# Editing a nanobody against a Sphingobacterium lipocalin-like protein

The target is a lipocalin-like domain-containing protein from Sphingobacterium, possibly a single domain of it: MRSISKLLTCLACFVCAGCSKETSNQNRYLEGSYSGKFIVNYKNQDQTFTGDVTVRFKADSFFCTANKNRFPAGGSGTYKIVGDQIIFKDKNIWTADFDWALILNYDYTYSFDGKDLNLSKAPYQNNSYIYKLTKD

The starting nanobody, numbered sequentially like the target rather than by an antibody scheme, is: EVQLVESGGGLVQPGGSLRLSCAASGFYLGPFSTSWVRQAPGKGLEWIGRIDFRGTTSYNPSLQSLVTISRDNSKNTLYLQMNSLRAEDTATYYCARLSYGRGDEYDYWGQGTTVTVSS

Predicted structure:
């Protein structure tokens, strides 16, 4: 019943010029600087740690601050957004002498309302790693 | 600023016991590995042991029966318990934070606390 509109819109070379290219799902990017708290709960040790953090985004690149307190440890590289996940690919070299989940790397569930950006790593061994950020 | 401050050193008789403390500020001890190291007069540095972010301890085998490392994260403080002390345990004792990104190097050291074992 609905298919006849395709024949009649064949002149749509002018109208549909952008549809096939611009309607392909583009990579979504965050832009700007976001600051807030990094919160880690080590449940097996009944301990929670909190630190200040800034994460900057520019195109497909990210930079997470690395302070002398090492909390978070930091990170920088590329990222992509896939569904409700943001996936960081850190490009730095690290040693095996600390909790590498303190690095902003790999998969996070994210929420973003244009101002507040929250990142949550899936729990593993009863640990949680959360960024609660607000756009600067 | 990151600081480590050792305390609890002093004069102790042979066979005695002593507990040293290392108070950290400017960073949390819990998520990182921290070591105790000592230096006897005229000698090089001797690694005593380490506690990692899981709370797992590792010791110099030659000292393992004499020392115990612990950490109290609520006080951000590392401890070294030493027992059955001997004259050869006379040294300056340091705590040191392992560097991340460089492996076995330490990026912050305390000033040390001196233990003298003498009758």
């Amino acid at each position: 019943m609905r298919s006849i509109s395709k024949l009649l819109t064949c002149l749509a070379c002018f109208v549909c010029a952008g549809c096939s290219k611009e309607t392909s799902n583009q990579n979504r990017y965050l832009e700007g600087s976001y600051s807030g708290k990094f919160i880690v709960n080590y449940k097996n040790q009944d301990q929670t740690f909190t630190g200040d953090v800034t994460v900057r985004f520019k195109a497909d690149s990210f930079f997470c601050t690395a302070n002398k307190n090492r909390f978070p440890a930091g990170g920088s590289g590329t990222y992509k957004i896939v569904g409700d996940q943001i996936i960081f690919k850190d490009k730095n070299i690290w040693t095996a002498d600390f909790d590498w989940a303190l690095i902003l790397n790999y998969d996070y569930t994210y929420s973003f309302d244009g101002k507040d950006l929250n990142l949550s790593k899936a729990p593993y061994q009863n640990n949680s790693y959360i960024y609660k950020l607000t756009k600067d | 600023e990151v600081q480590l401050v050792e305390s609890g050193g002093g004069l102790v008789q042979p066979g005695g016991s002593l507990r040293l403390s290392c108070a950290a500020s400017g960073f949390y001890l819990g998520p990182f590995s921290t070591s105790w190291v000592r230096q006897a007069p005229g000698k090089g540095l001797e690694w005593i042991g380490r506690i990692d972010f899981r709370g797992t301890t590792s010791y110099n085998p030659s000292l393992q029966s004499l020392v115990t490392i612990s950490r109290d994260n609520s006080k951000n403080t590392l401890y070294l318990q030493m027992n059955s002390l001997r004259a050869e345990d006379t040294a300056t004792y340091y705590c040191a934070r392992l560097s991340y990104g460089r492996g076995d190097e330490y990026d912050y050291w305390g000033q040390g606390t001196t233990v003298t074992v003498s009758s």

All structures and binding changes here are computed predictions, not measurements.

1. Is the R54L+D107E variant predicted to be a stronger binder than the starting design, or a weaker one? A weaker one. The binder trades a positive charge for a hydrophobic side chain in CDR2 and lengthens an acidic one in CDR3. Neither design can be placed reliably on the target, so contacts cannot explain the result. The start remains the incumbent, the best design so far, on which the next step builds.

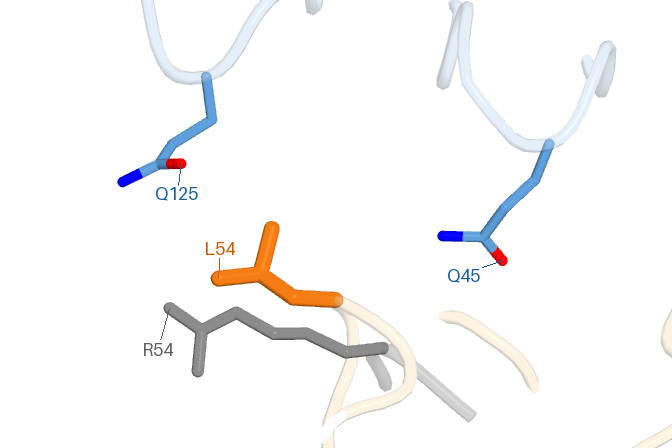
R54L with target Q45 and Q125, showing the old side chain in gray, the new one in orange and target residues in blue. Dashes in these pictures mark polar contacts in a single prediction; the discussion ignores those that don't recur across predictions.

2. Is Y28H+Y100P likely to gain or lose affinity? It is predicted to gain, and the binder now takes a well-defined position. In CDR1, H28 rests against target F49 and F71 and hydrogen-bonds to the backbone of target T50. In CDR3, P100 meets target R70, W94 and F98, while its backbone hydrogen-bonds to target T95. Proline's rigid ring may hold the loop in a shape that suits this largely aromatic patch, though neither edit can be credited alone. Both carry forward.

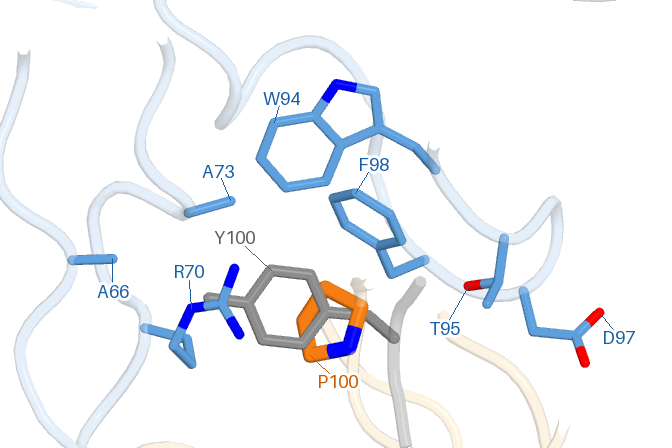
Y100P among target residues including R70, W94, T95 and F98.

3. How does S33G compare with the incumbent in predicted affinity? It outperforms it by a wide margin and is kept. In CDR1, glycine gives up serine's packing against target D97 but retains the backbone hydrogen bond to it. Binder F53 gains its own backbone bond to that aspartate, and binder D52 settles against it despite their like charges. Binder R97 loses contacts with target N69 and R70. Removing the side chain probably lets CDR1 and CDR2 close around target D97 together.

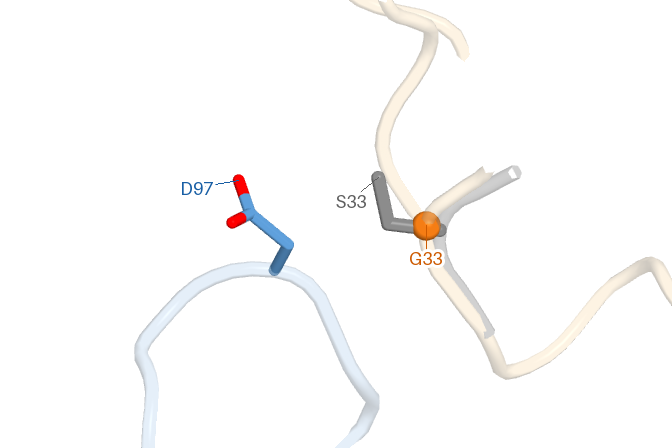
S33G beside target D97.

4. Would G101T be a step backward for this binder? No, the prediction is more like standing still. In CDR3, G101 only grazes target R70, I93, W94 and T95, whereas threonine leans on target W94. There seems to be room for a small side chain, but the added contact brings no clear benefit, and the incumbent keeps glycine.

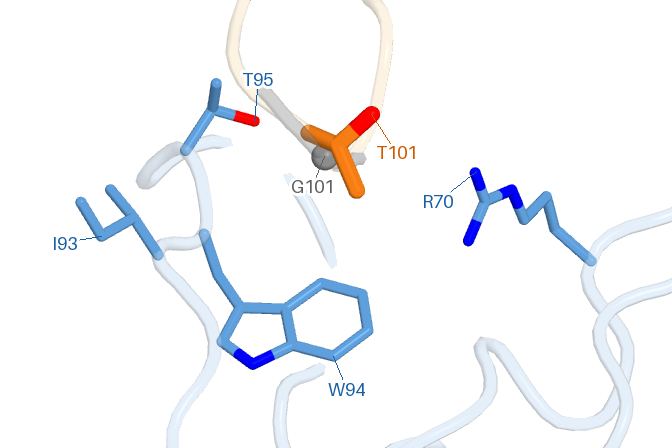
G101T with target R70, I93, W94 and T95.

5. In your opinion, does H28V+D52R+S99H push affinity up or down? Far down, by prediction, with no dependable placement left. In the incumbent, H28 lies against target F49, D52 against target D97, and the backbone of S99 bonds to target T95. Arginine looks like a natural partner for the target's aspartate, but its bulk may not fit. Any of the three edits could be responsible, and none is kept.

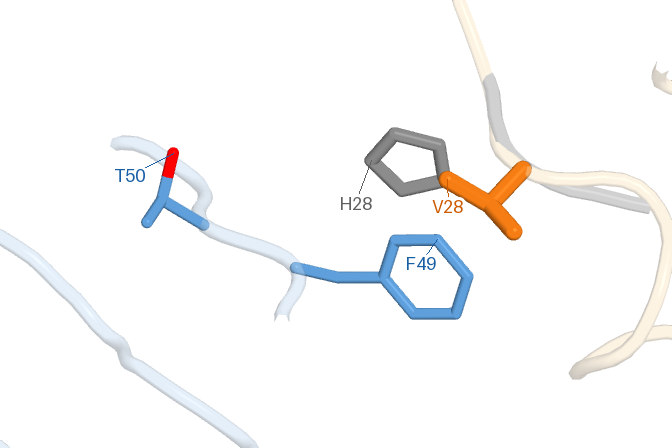
H28V with target F49 and T50, the variant overlaid on the earlier design's pose.

6. What does G33I do to binding? It severely impairs predicted binding. Isoleucine presses on target D97 but loses the backbone hydrogen bond that glycine makes there. Binder F53 loses its backbone bond to the same residue, binder D52 no longer packs against it, and binder F32 comes off target F98. The branched side chain appears to wedge the loops away, and new contacts with target Q47 and T95 do not compensate. Glycine stays.

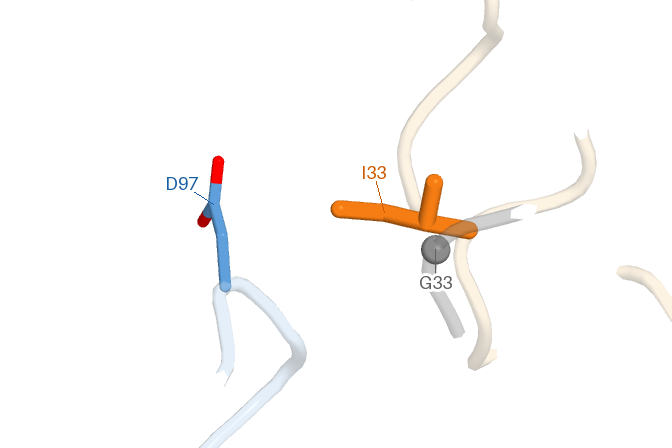
G33I beside target D97.

7. Which better describes P31Q+G33R+Y108L, a stronger binder than the incumbent or a weaker one? A much weaker one in the prediction, which cannot settle on a bound arrangement. The incumbent's P31 nestles against target Y42, F71 and L102 and shares a backbone bond with target D99, while its G33 bonds to target D97 and its Y108 touches target K68. Polar glutamine may suit the hydrophobic patch poorly, and arginine may crowd position 33, but the effects cannot be separated. The incumbent stands.

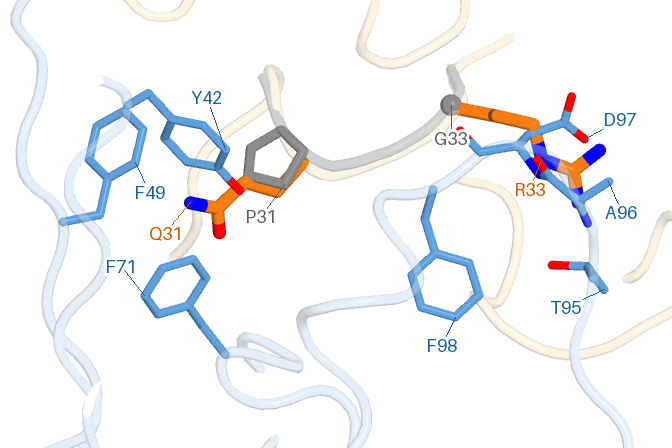
P31Q and G33R overlaid on the earlier design's pose, with target residues including Y42, F71 and D97.

8. Should we expect F53N to gain or lose affinity? It is predicted to lose a great deal. In CDR2, phenylalanine lies across target D97, F98 and D99 and makes a backbone hydrogen bond with the first of them. Asparagine keeps only the contact with target F98. The broad ring probably both covers this target loop and holds the binder's backbone in bonding position, so F53 stays.

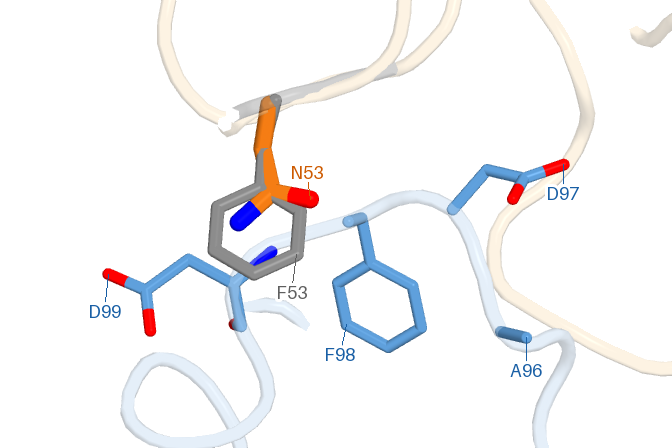
F53N with target A96, D97, F98 and D99.

9. How does F32G+D52L measure up to the incumbent? Its predicted affinity falls far short, and its position on the target becomes uncertain. Glycine removes the CDR1 ring that sits against target R70, F98 and L102. Leucine removes the binder's negative charge next to target D97, but any relief from repulsion fails to rescue the pair. The lost ring is a plausible cause, though not an isolated one. Both edits are dropped.

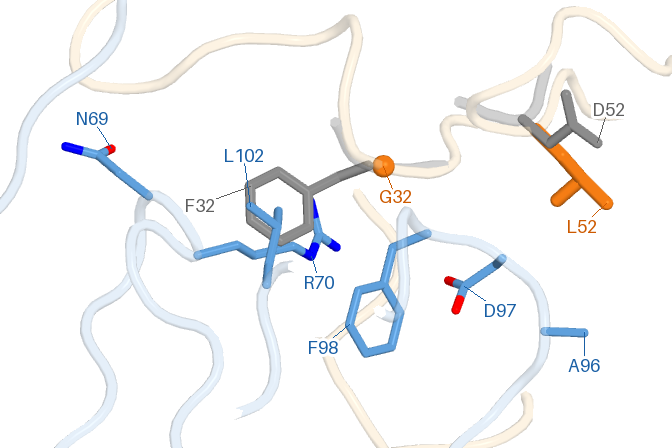
F32G and D52L with target residues including R70, D97, F98 and L102.

10. Would G30I+F32G+S99A set this binder back? Yes, modelled binding worsens sharply. Binder position 30, previously without a consistent contact, now reaches target Y42, Q45, Q47 and F49. However, G32 merely brushes target D97 and F98, and A99 lacks serine's backbone bond to target T95. Binder P31 also leaves target Y42. New packing nearby apparently cannot repay these losses, and the incumbent is unchanged.

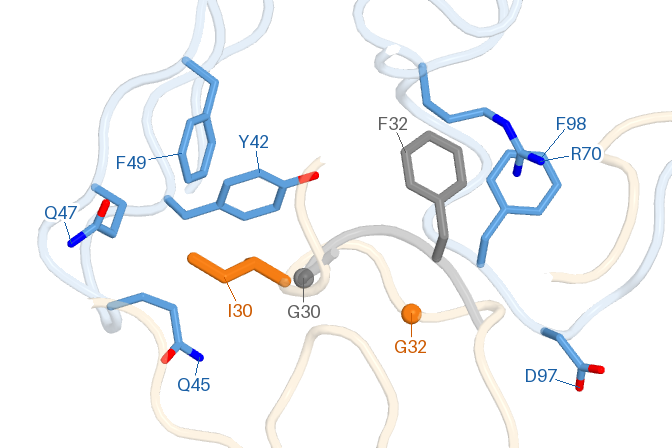
F32G and G30I with target residues including Y42, Q45, Q47, F49 and F98.

11. Would you say D52K+P100F+R102F moves affinity up or down? Predicted affinity goes steeply down. All three positions stay in contact: K52 with target D97, F102 with target I93, and F100 with proline's packing partners plus target A73. Yet position 100 keeps only part of its hydrogen bonding to target T95, and binder F53 and L98 lose their hold on target D97. Bulkier residues at 52 and 100 may disturb the fit despite lysine's favorable charge. None of the edits is kept.

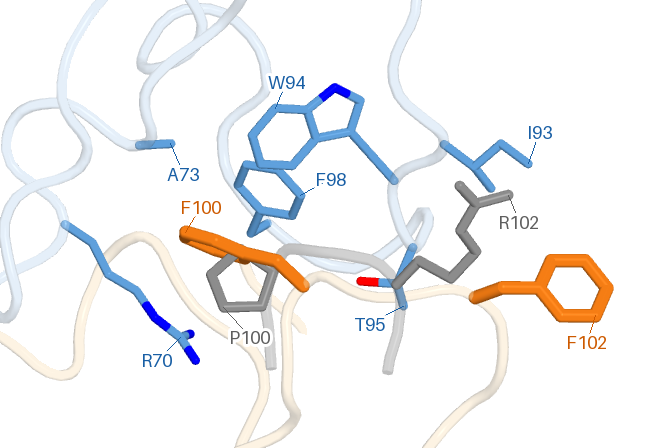
P100F and R102F with target residues including R70, A73, I93, W94 and T95.

12. What effect does D107T have on binding? It greatly weakens computed binding. In CDR3, D107 only skims target R70, and threonine makes no lasting contact, so direct contacts explain little. Elsewhere, binder D52 and F53 lose contacts with target D97, and F53 picks up target Y42 and Q45. The aspartate may help position the loops or complement the target arginine's charge. It stays in the incumbent.

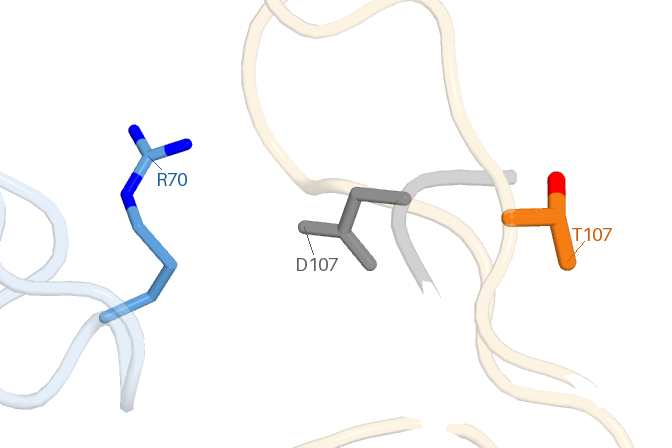
D107T with target R70.

13. Is F32Y better described as a stronger binder than the incumbent, or a weaker one? A far weaker one, as modelled. Tyrosine preserves the packing against target R70, F98 and L102 and adds a hydrogen bond to the backbone of target R70. These contacts do not explain the drop. One possibility is that burying the hydroxyl costs more than its bond returns. Phenylalanine is retained.

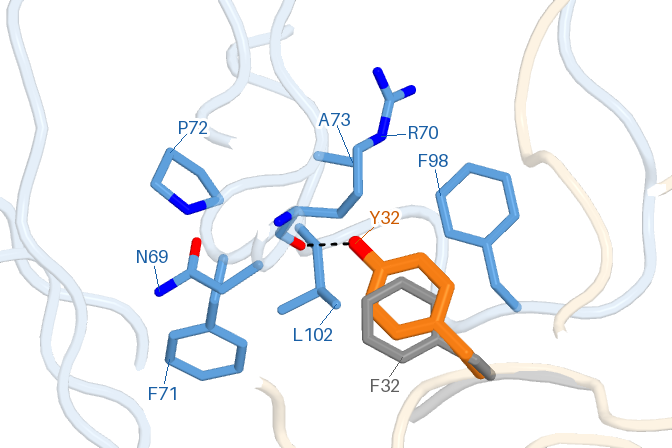
F32Y among target residues including R70, F71, F98 and L102.

14. Is G33Y+S99L likely to gain affinity or lose it? A heavy loss is predicted, with no trustworthy bound position. Both edits enlarge small residues whose backbones bond to the target, G33 to target D97 and S99 to target T95. Crowding at 33 would agree with the serine, isoleucine and arginine variants, although leucine may contribute too. Neither edit carries forward.

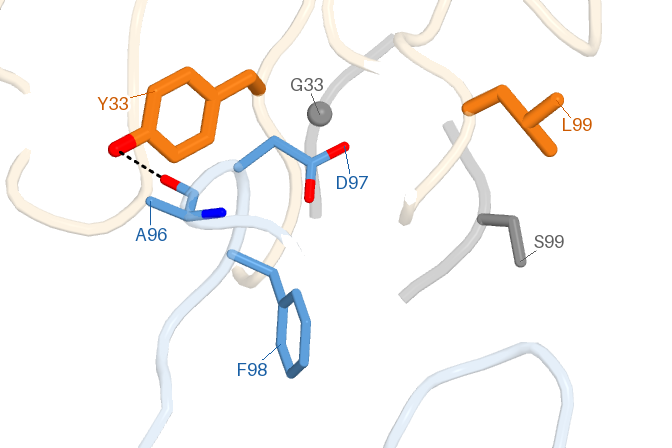
G33Y and S99L with target A96, D97 and F98.

15. How does H28Y+R102S+Y108I compare with the incumbent? It comes out ahead in predicted affinity, and all three edits are kept. Where H28 touches only target F49, the restored tyrosine also reaches target F71 and bonds to the backbone of target T50. In CDR3, S102 and I108 ease away from target I93 and K68. Meanwhile binder V2 gains contact with target N69, and binder R97 with target N69 and R70. The larger ring may span the two phenylalanines better, but the gain belongs to the set.

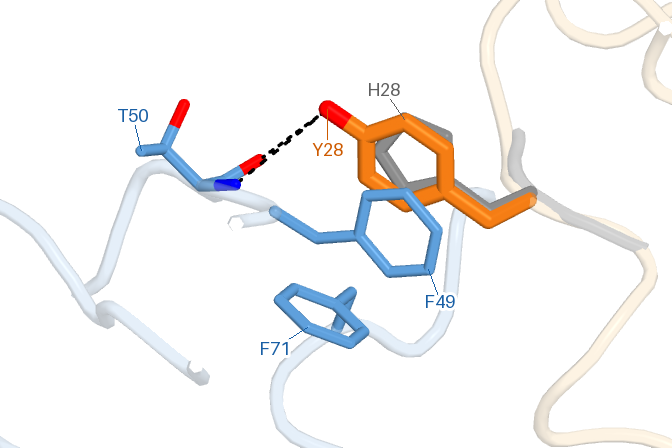
H28Y with target F49, T50 and F71.

16. Would F32Y be a step backward for this new incumbent? Yes, predicted binding worsens, though less sharply than in step 13. Tyrosine again keeps the contacts with target R70, F98 and L102 and adds the bond to the backbone of target R70, so the contacts again leave the loss unexplained. The same direction on two backgrounds suggests that this site prefers a ring without the hydroxyl. The edit is dropped.

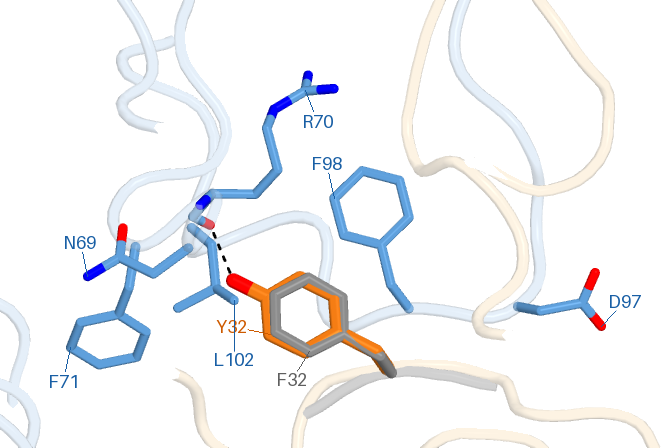
F32Y with target residues including R70, D97, F98 and L102.

The best design overall comes from step 15. It differs from the start by S33G+Y100P+R102S+Y108I and is predicted to bind far better, with a confidently modelled interface.

Its sequence is: EVQLVESGGGLVQPGGSLRLSCAASGFYLGPFGTSWVRQAPGKGLEWIGRIDFRGTTSYNPSLQSLVTISRDNSKNTLYLQMNSLRAEDTATYYCARLSPGSGDEYDIWGQGTTVTVSS

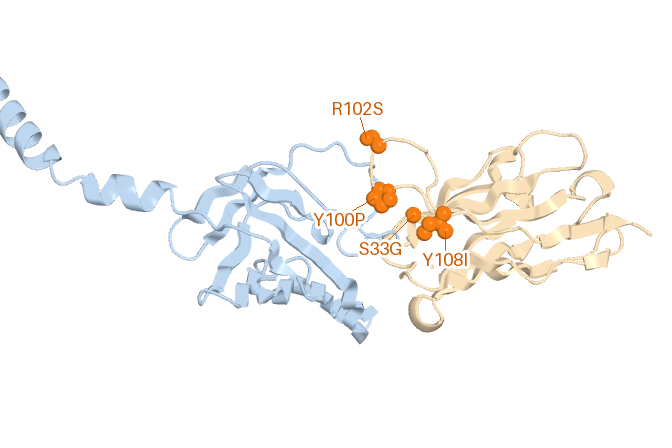
The whole final complex, with the target in pale blue, the binder in pale orange and side chains that differ from the start as orange spheres.

The predictions favor a binder that lays its backbone closely along the target loop from T95 to D99. Binder P31 bonds to target D99, binder G33 and F53 to target D97, and binder S99 and P100 to target T95, while binder R50 adds a salt bridge to target D97. Single edits give the clearest preferences: glycine at 33, phenylalanine at 32 and 53, and aspartate at 107 despite its slight contact. Combined edits lend weaker support to proline at 31 and 100, serine at 99, and an aromatic ring at 28 facing target F49 and F71.

The predictions disfavor a side chain at binder position 33, a hydroxyl on the ring at 32, and loss of the ring at 53. They also give no encouragement to replacing binder D52 just because it sits near a like charge, although every such replacement comes with other edits. Against this target, they favor preserving the close backbone fit over adding a contact or an opposite charge that disturbs it.